# Swaps in a nanobody against archaeal Rpo11

The target was DNA-directed RNA polymerase subunit Rpo11, from Archaea.

Target sequence: MSREGKTLRLGLKNHSTTIIEPLIQELNQNEDVEYCRYIVDHPDLDDPYLEVRVRNGTPEEALKKASAAVGEYFSSISE

Starting nanobody, numbered sequentially along the chain: ELQLVESGGGLVQAGGSLTVSCAASGRILLILFMGWSRQAPGKERELVAGIAAGGKIIYADTVKGRFTISRDNAKNTLYLQMNSLKPEDTAMYYCAALAILESGILGEYWGQGTQVTVSG

Modelled complex:
Amino acid sequence: MSREGKTLRLGLKNHSTTIIEPLIQELNQNEDVEYCRYIVDHPDLDDPYLEVRVRNGTPEEALKKASAAVGEYFSSISE
Amino acid sequence: ELQLVESGGGLVQAGGSLTVSCAASGRILLILFMGWSRQAPGKERELVAGIAAGGKIIYADTVKGRFTISRDNAKNTLYLQMNSLKPEDTAMYYCAALAILESGILGEYWGQGTQVTVSG
């Protein structure tokens, strides 16, 4: 993990595209979020990471807000 | 590393009540979502209930009104109060979490499950 001001990088482990994709979508719809990107620098060597940059507030606050929508998507997708 | 430990499963008669719990431990920065899924023999896993970090609560229609999910934020412990149990509720109940660790890893974590068996 690294944090530089308005930007947070999170490594991804044991992730599911079922959960990560809705999280990214919700973050990118948030007015306080400049961008959220799924990044793989070297697919054969590196784990992916998520980069979240905000205009206002903190990336952590934006993540908390987006997590509510992830729960709803998880319920609709779990079939 | 995050560990999820379920407890409270057991054998109960139809119409009875049971509480299962899930304790999360580790160097946790933030838990974004915690929930319960269940799987009966020969059936697909289904979401039962969940709580997001912002407090939003979700229930499957099949348990709504009978089950109550709650969370003790100070202990990172999730509870599921199950009332009016039916034989159809018999399943292995799994705790799941989406969490950010102090290491900066965002991950999906699952417990080993606790068995709930409803007889009668």

All structures and rankings here came from computational predictions, and none was measured experimentally.

## L106V

The first swap shortened Leu106 in the binder's CDR3, which lay against target Leu10, Leu12 and Ile20 and shared a backbone hydrogen bond with Gly11. The mutant ranked far worse than the starting design, which remained the baseline. It could not be placed reliably on the target. Valine was probably too short to fill this hydrophobic site between strand and helix.

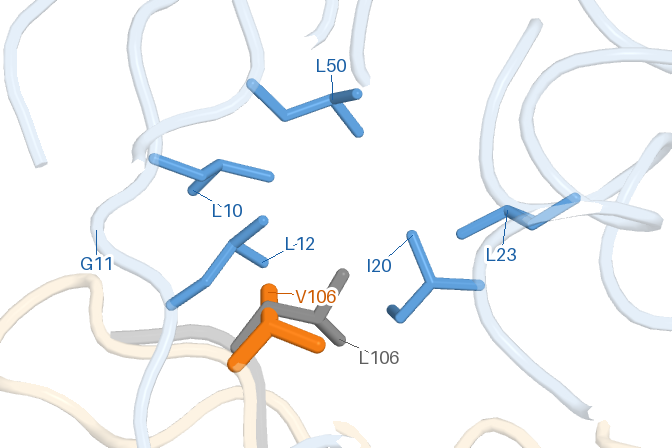
L106V beside target Leu10, Gly11, Leu12 and Ile20, with the old side chain gray, the new one orange and target residues blue. Each close-up shows one of several predicted models, with close polar atoms joined by dashes; a bond that most other predictions lack is treated as absent in the text.

## L30R and S103T

Binder Leu30 in CDR1 rested on target Lys64, while Ser103 in CDR3 grazed target Met1. Swapping both gave a worse ranking, and the pair was dropped. The modelled complex was too uncertain to assign contacts. Arginine near Lys64 may have brought charge repulsion, though neither swap was tested alone.

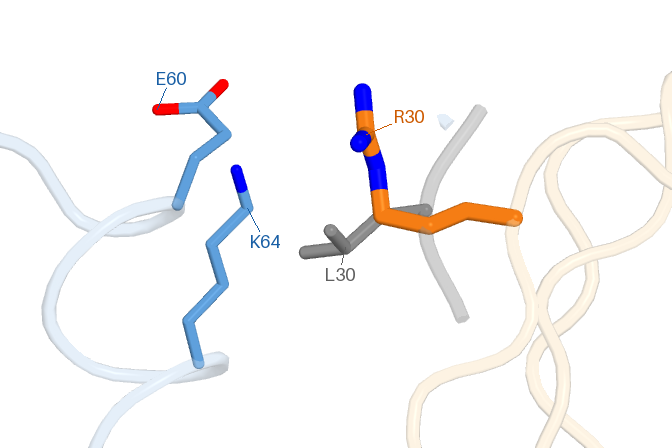
L30R near target Glu60 and Lys64.

## I58G

This swap removed the side chain of CDR2 Ile58, which only brushed target Gly71. It ranked worse and was not kept. Gly58 made a similarly faint contact with target Ser75, so the contacts did not explain the loss. Glycine may have loosened the nanobody's own backbone.

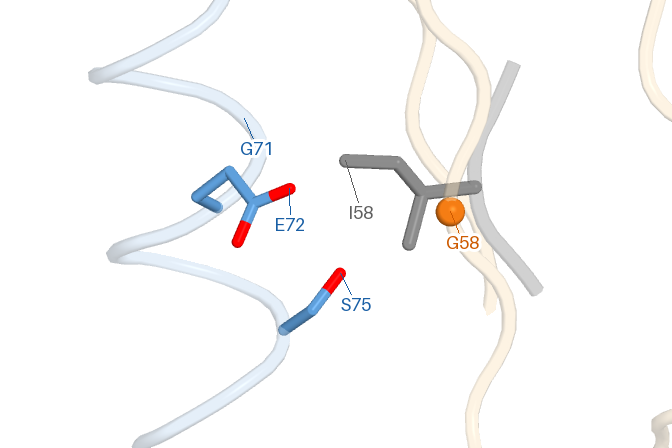
I58G with target Gly71, Glu72 and Ser75.

## E108S

Serine replaced CDR3 Glu108, which had leaned on target Ile19. The mutant ranked better and became the baseline. Ser108 met target Ile77 instead. Binder Lys56 and Trp110 gained contacts with target Ala68 and Ser78, respectively, while binder Leu47 left target Ser75. Removing a charge from beside a hydrophobic surface plausibly lowered the cost of burial.

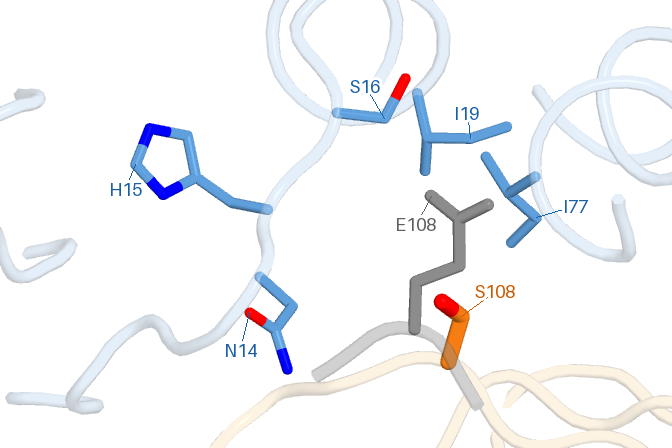
E108S among target Asn14, Ile19 and Ile77.

## F33R and G104V

CDR1 Phe33 covered Gly71 and Phe74 on a target helix, and CDR3 Gly104 paired its backbone with target Gly11. With both swapped, the design ranked far worse and was discarded. No dependable binding arrangement emerged. Charged arginine likely suited the nonpolar helix face poorly, but valine may also have contributed.

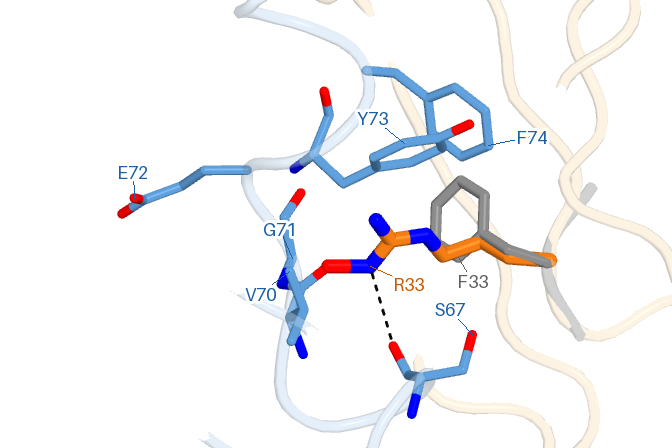
F33R facing target Val70, Gly71 and Phe74.

## S103G

In the baseline, CDR3 Ser103 formed a backbone hydrogen bond with target Met1. Changing it to glycine left the ranking about level, and serine stayed. Gly103 kept the bond, which needs no side chain, although binder Ser108 lost touch with target Ile77. The serine side chain apparently added little at position 103.

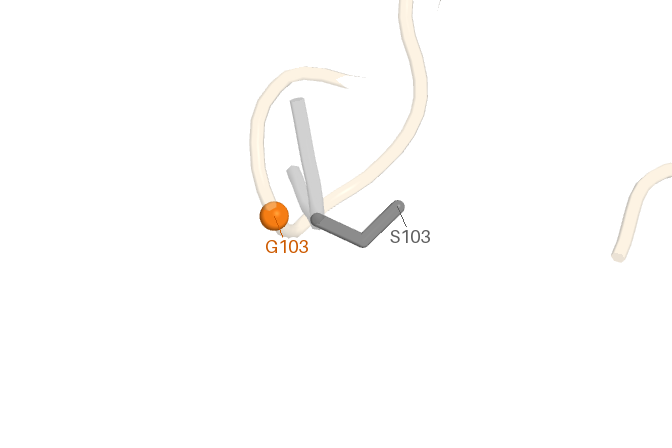
S103G, with no target residue near enough to be drawn.

## K56D and L106Q

CDR2 Lys56 touched target Ala68, while CDR3 Leu106 contacted target Leu10 and Leu12 and bonded to the Gly11 backbone. This double mutant ranked far worse, leaving the baseline unchanged. Its position on the target was unresolved. A polar amide in the hydrophobic site was a likely cause, given the earlier sensitivity at 106, but aspartate's share was unknown.

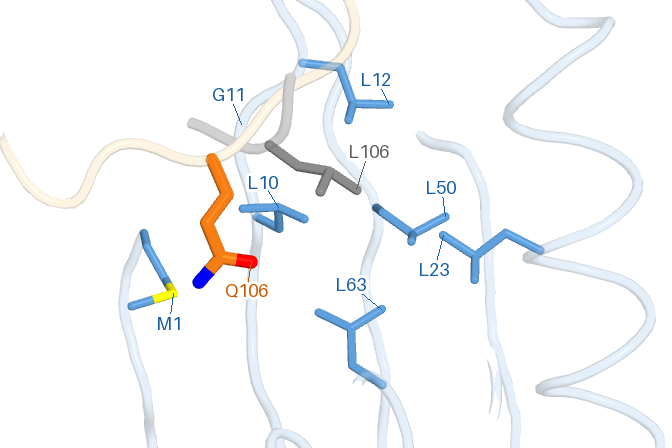
L106Q beside target Leu10, Gly11 and Leu12.

## A97K and G104Y

Two small CDR3 residues were enlarged: Ala97, in slight contact with target Phe74, and Gly104, backbone-bonded to target Gly11. The ranking was far worse, and neither swap was retained. The prediction gave no trustworthy pose. Lysine may have forced bulk and charge toward Phe74, or tyrosine may have been too large for its site.

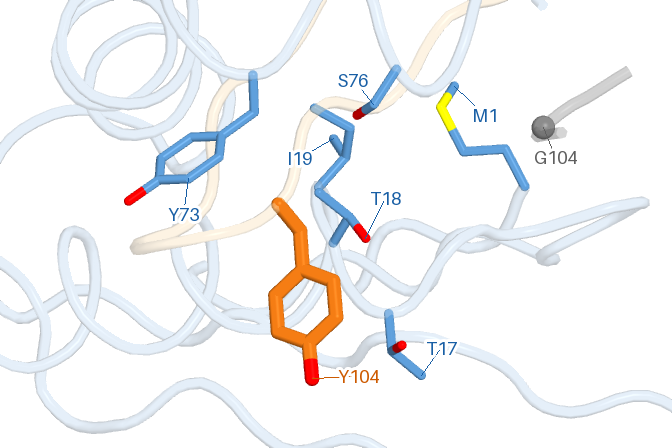
G104Y, with the mutant laid onto the earlier design's pose, near target Met1, Ile19 and Tyr73.

## F33H and G35I

Both swaps fell in CDR1, where Phe33 sat over target Gly71 and Phe74, and Gly35 just reached that same phenylalanine. Together they ranked worse and were set aside. His33 held only target Gly71, while Ile35 contacted target Phe74 and Ser75. Among other shifts, binder Leu98 gained target Phe74 and binder Trp110 lost target Ser78. The added packing seemingly could not offset a smaller, more polar ring at 33, although crowding by isoleucine was also possible.

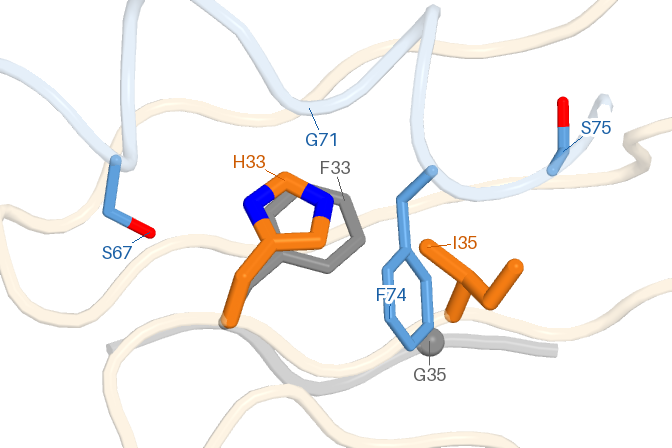
F33H and G35I against target Ser67, Gly71, Phe74 and Ser75.

## I58T and G104L

CDR2 Ile58 lay against target Gly71 in this baseline, and CDR3 Gly104 offered only its backbone bond to target Gly11. The pair ranked better, so both swaps joined E108S in the baseline. Leu104 kept the bond and spread across target Met1, Ser2, Leu8 and Leu10. Thr58 had no lasting contact, and binder Leu29 and Ala52 let go of target Met1 and Ala68, respectively. Leucine's coverage of the target strands was the likelier source of the gain, though it was not isolated.

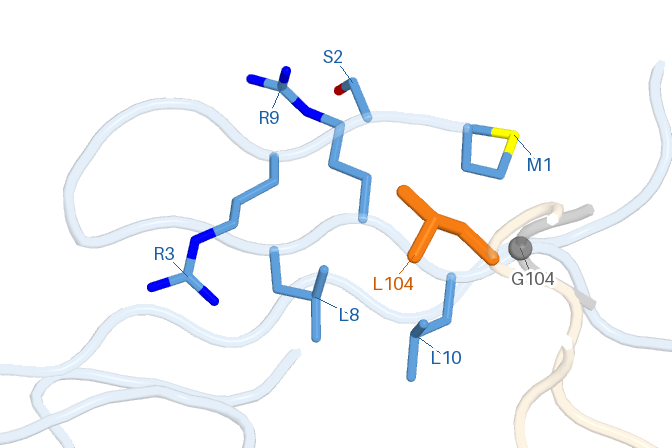
G104L over target Met1, Ser2, Leu8 and Leu10.

## L104I and G107A

In CDR3, Leu104 covered target Met1, Ser2, Leu8 and Leu10, and Gly107 skimmed target Lys13. The mutant ranked worse and was not carried forward. Ile104 nevertheless touched the same residues, Ala107 settled against target Lys13, and binder residues 103 and 104 gained backbone bonds to target Met1. These contacts did not account for the decline; subtle loop strain was one possibility.

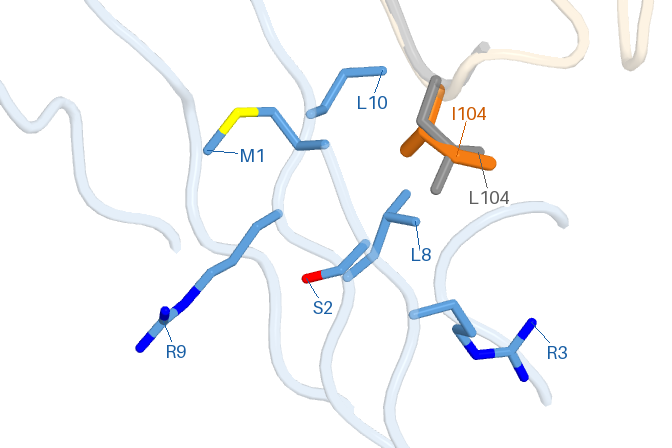
L104I with target Met1, Ser2, Leu8 and Leu10.

## L30Y and F33M

This mutant altered CDR1 Leu30, next to target Lys64, and Phe33, over target Gly71 and Phe74. It ranked worse, and the baseline held. Tyr30 added target Glu60, Met33 added target Ile19 and Val70, and framework Arg45 bonded to the backbone of target Ser78. However, target Ser67 lost its contact with binder Ala52 and its hydrogen bond with binder Ala53. The new side chains may have reached further at the expense of CDR2's fit.

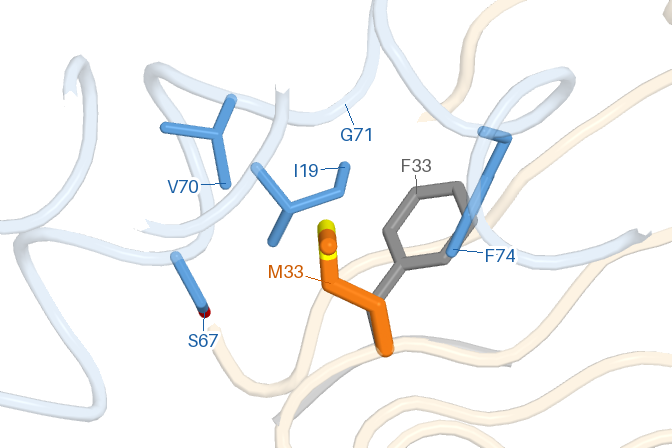
F33M among target Ile19, Ser67, Val70, Gly71 and Phe74.

## L29Y and L106I

CDR1 Leu29 had no persistent partner, whereas CDR3 Leu106 touched target Leu10 and Leu12 and paired with the backbones of Gly11 and Lys13. A better ranking brought both swaps into the baseline. Tyr29 lay against target Glu60 and hydrogen-bonded to it. Ile106 preserved leucine's contacts and also reached target Ile20. Binder Ser108 traded a hydrogen bond with target Asn14 for one with Lys13, which binder Tyr109 now touched too. Either swap could have helped: tyrosine supplied a hydroxyl, and isoleucine, unlike valine or glutamine, retained leucine's nonpolar bulk.

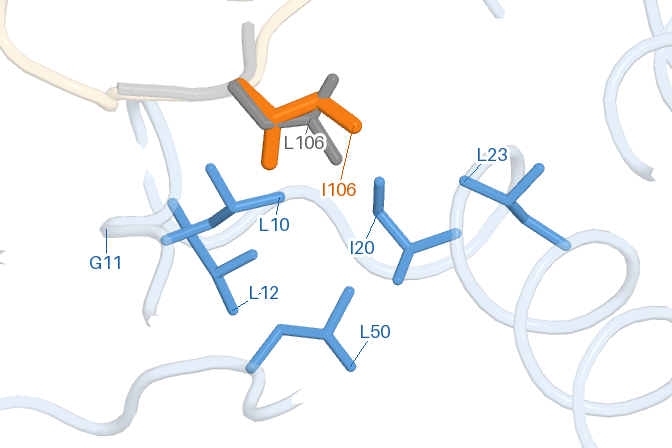
L106I beside target Leu10, Gly11, Leu12 and Ile20.

## T58I

This swap restored isoleucine in CDR2, where Thr58 had no regular contact with the target. The ranking hardly moved, and threonine stayed. Ile58 lightly touched target Ala68 and Gly71. Binder Leu98 gained target Phe74 as binder Leu47 lost it, and binder Ser108 lost its packing against target Ile77. The tie suggested that G104L had driven the earlier gain it shared with I58T.

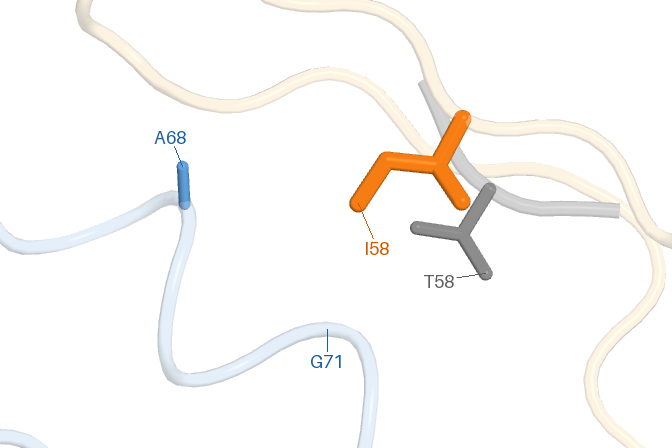
T58I near target Ala68 and Gly71.

## A52L and L104I

CDR2 Ala52 sat against target Ser67, and CDR3 Leu104 spanned target Met1, Ser2, Leu8 and Leu10 while bonding to Gly11. The combination ranked far worse and was rejected. No convincing placement was found. Since an earlier mutant carrying L104I had kept its pose, crowding of the target helix by Leu52 seemed the larger problem.

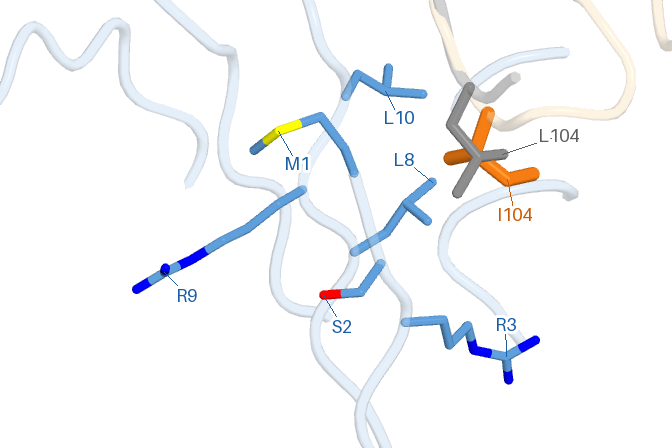
L104I alongside target Met1, Ser2, Leu8 and Leu10.

## L32S and F33I

In CDR1, Leu32 contacted target Leu63 and used its backbone to bond with target Ser67, while Phe33 covered target Val70, Gly71 and Phe74. Replacing both made the design rank far worse, so the baseline stood. Contacts could not be read with confidence. Losing a hydrophobic side chain and a flat ring together probably undermined the fit along the helix.

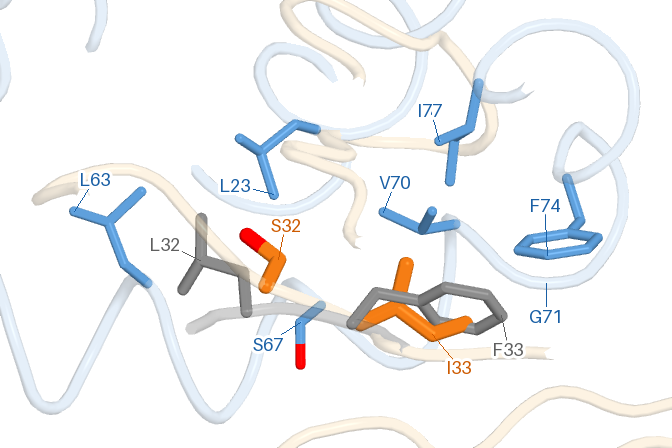
L32S and F33I, with the mutant laid onto the earlier design's pose, near target Leu63, Ser67, Val70 and Phe74.

## The final design and what the predictions favored

The best design carried L29Y, I58T, G104L, L106I and E108S. It ranked far better than the start, with a confidently predicted interface.

Final sequence: ELQLVESGGGLVQAGGSLTVSCAASGRIYLILFMGWSRQAPGKERELVAGIAAGGKITYADTVKGRFTISRDNAKNTLYLQMNSLKPEDTAMYYCAALAILESLIIGSYWGQGTQVTVSG

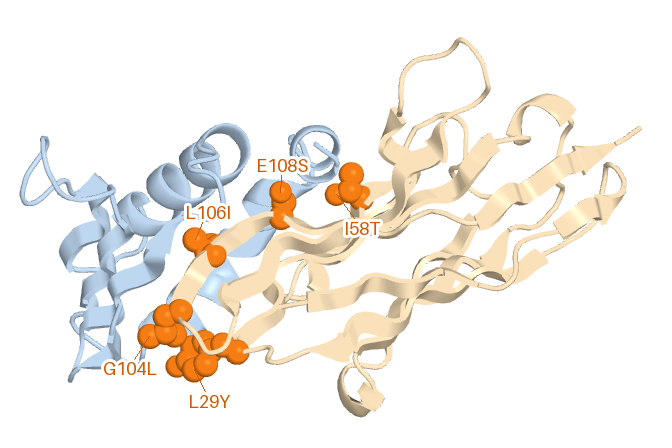
The final complex, with the target pale blue, the binder pale orange and side chains that differ from the start as orange spheres.

Along the target strand, the predictions favored a CDR3 that paired its backbone with target Gly11 and Lys13 and covered the neighboring nonpolar surface. That meant leucine at binder position 104, isoleucine or leucine at 106, and small, neutral serine rather than glutamate at 108.

Along the target helix, they favored keeping binder Leu30, Leu32 and Phe33 as hydrophobic cover, with small Ala52 and Ala53 close to target Ser67. Binder Tyr29 offered a hydrogen bond to target Glu60, and position 58 accepted threonine or isoleucine.

The clearest binder swaps to avoid were valine at 106 and glycine at 58. Evidence from paired swaps also argued against replacing Phe33, enlarging Ala52, adding charge at 97 or making 32 or 106 polar. Extra contacts alone did not ensure better predicted binding.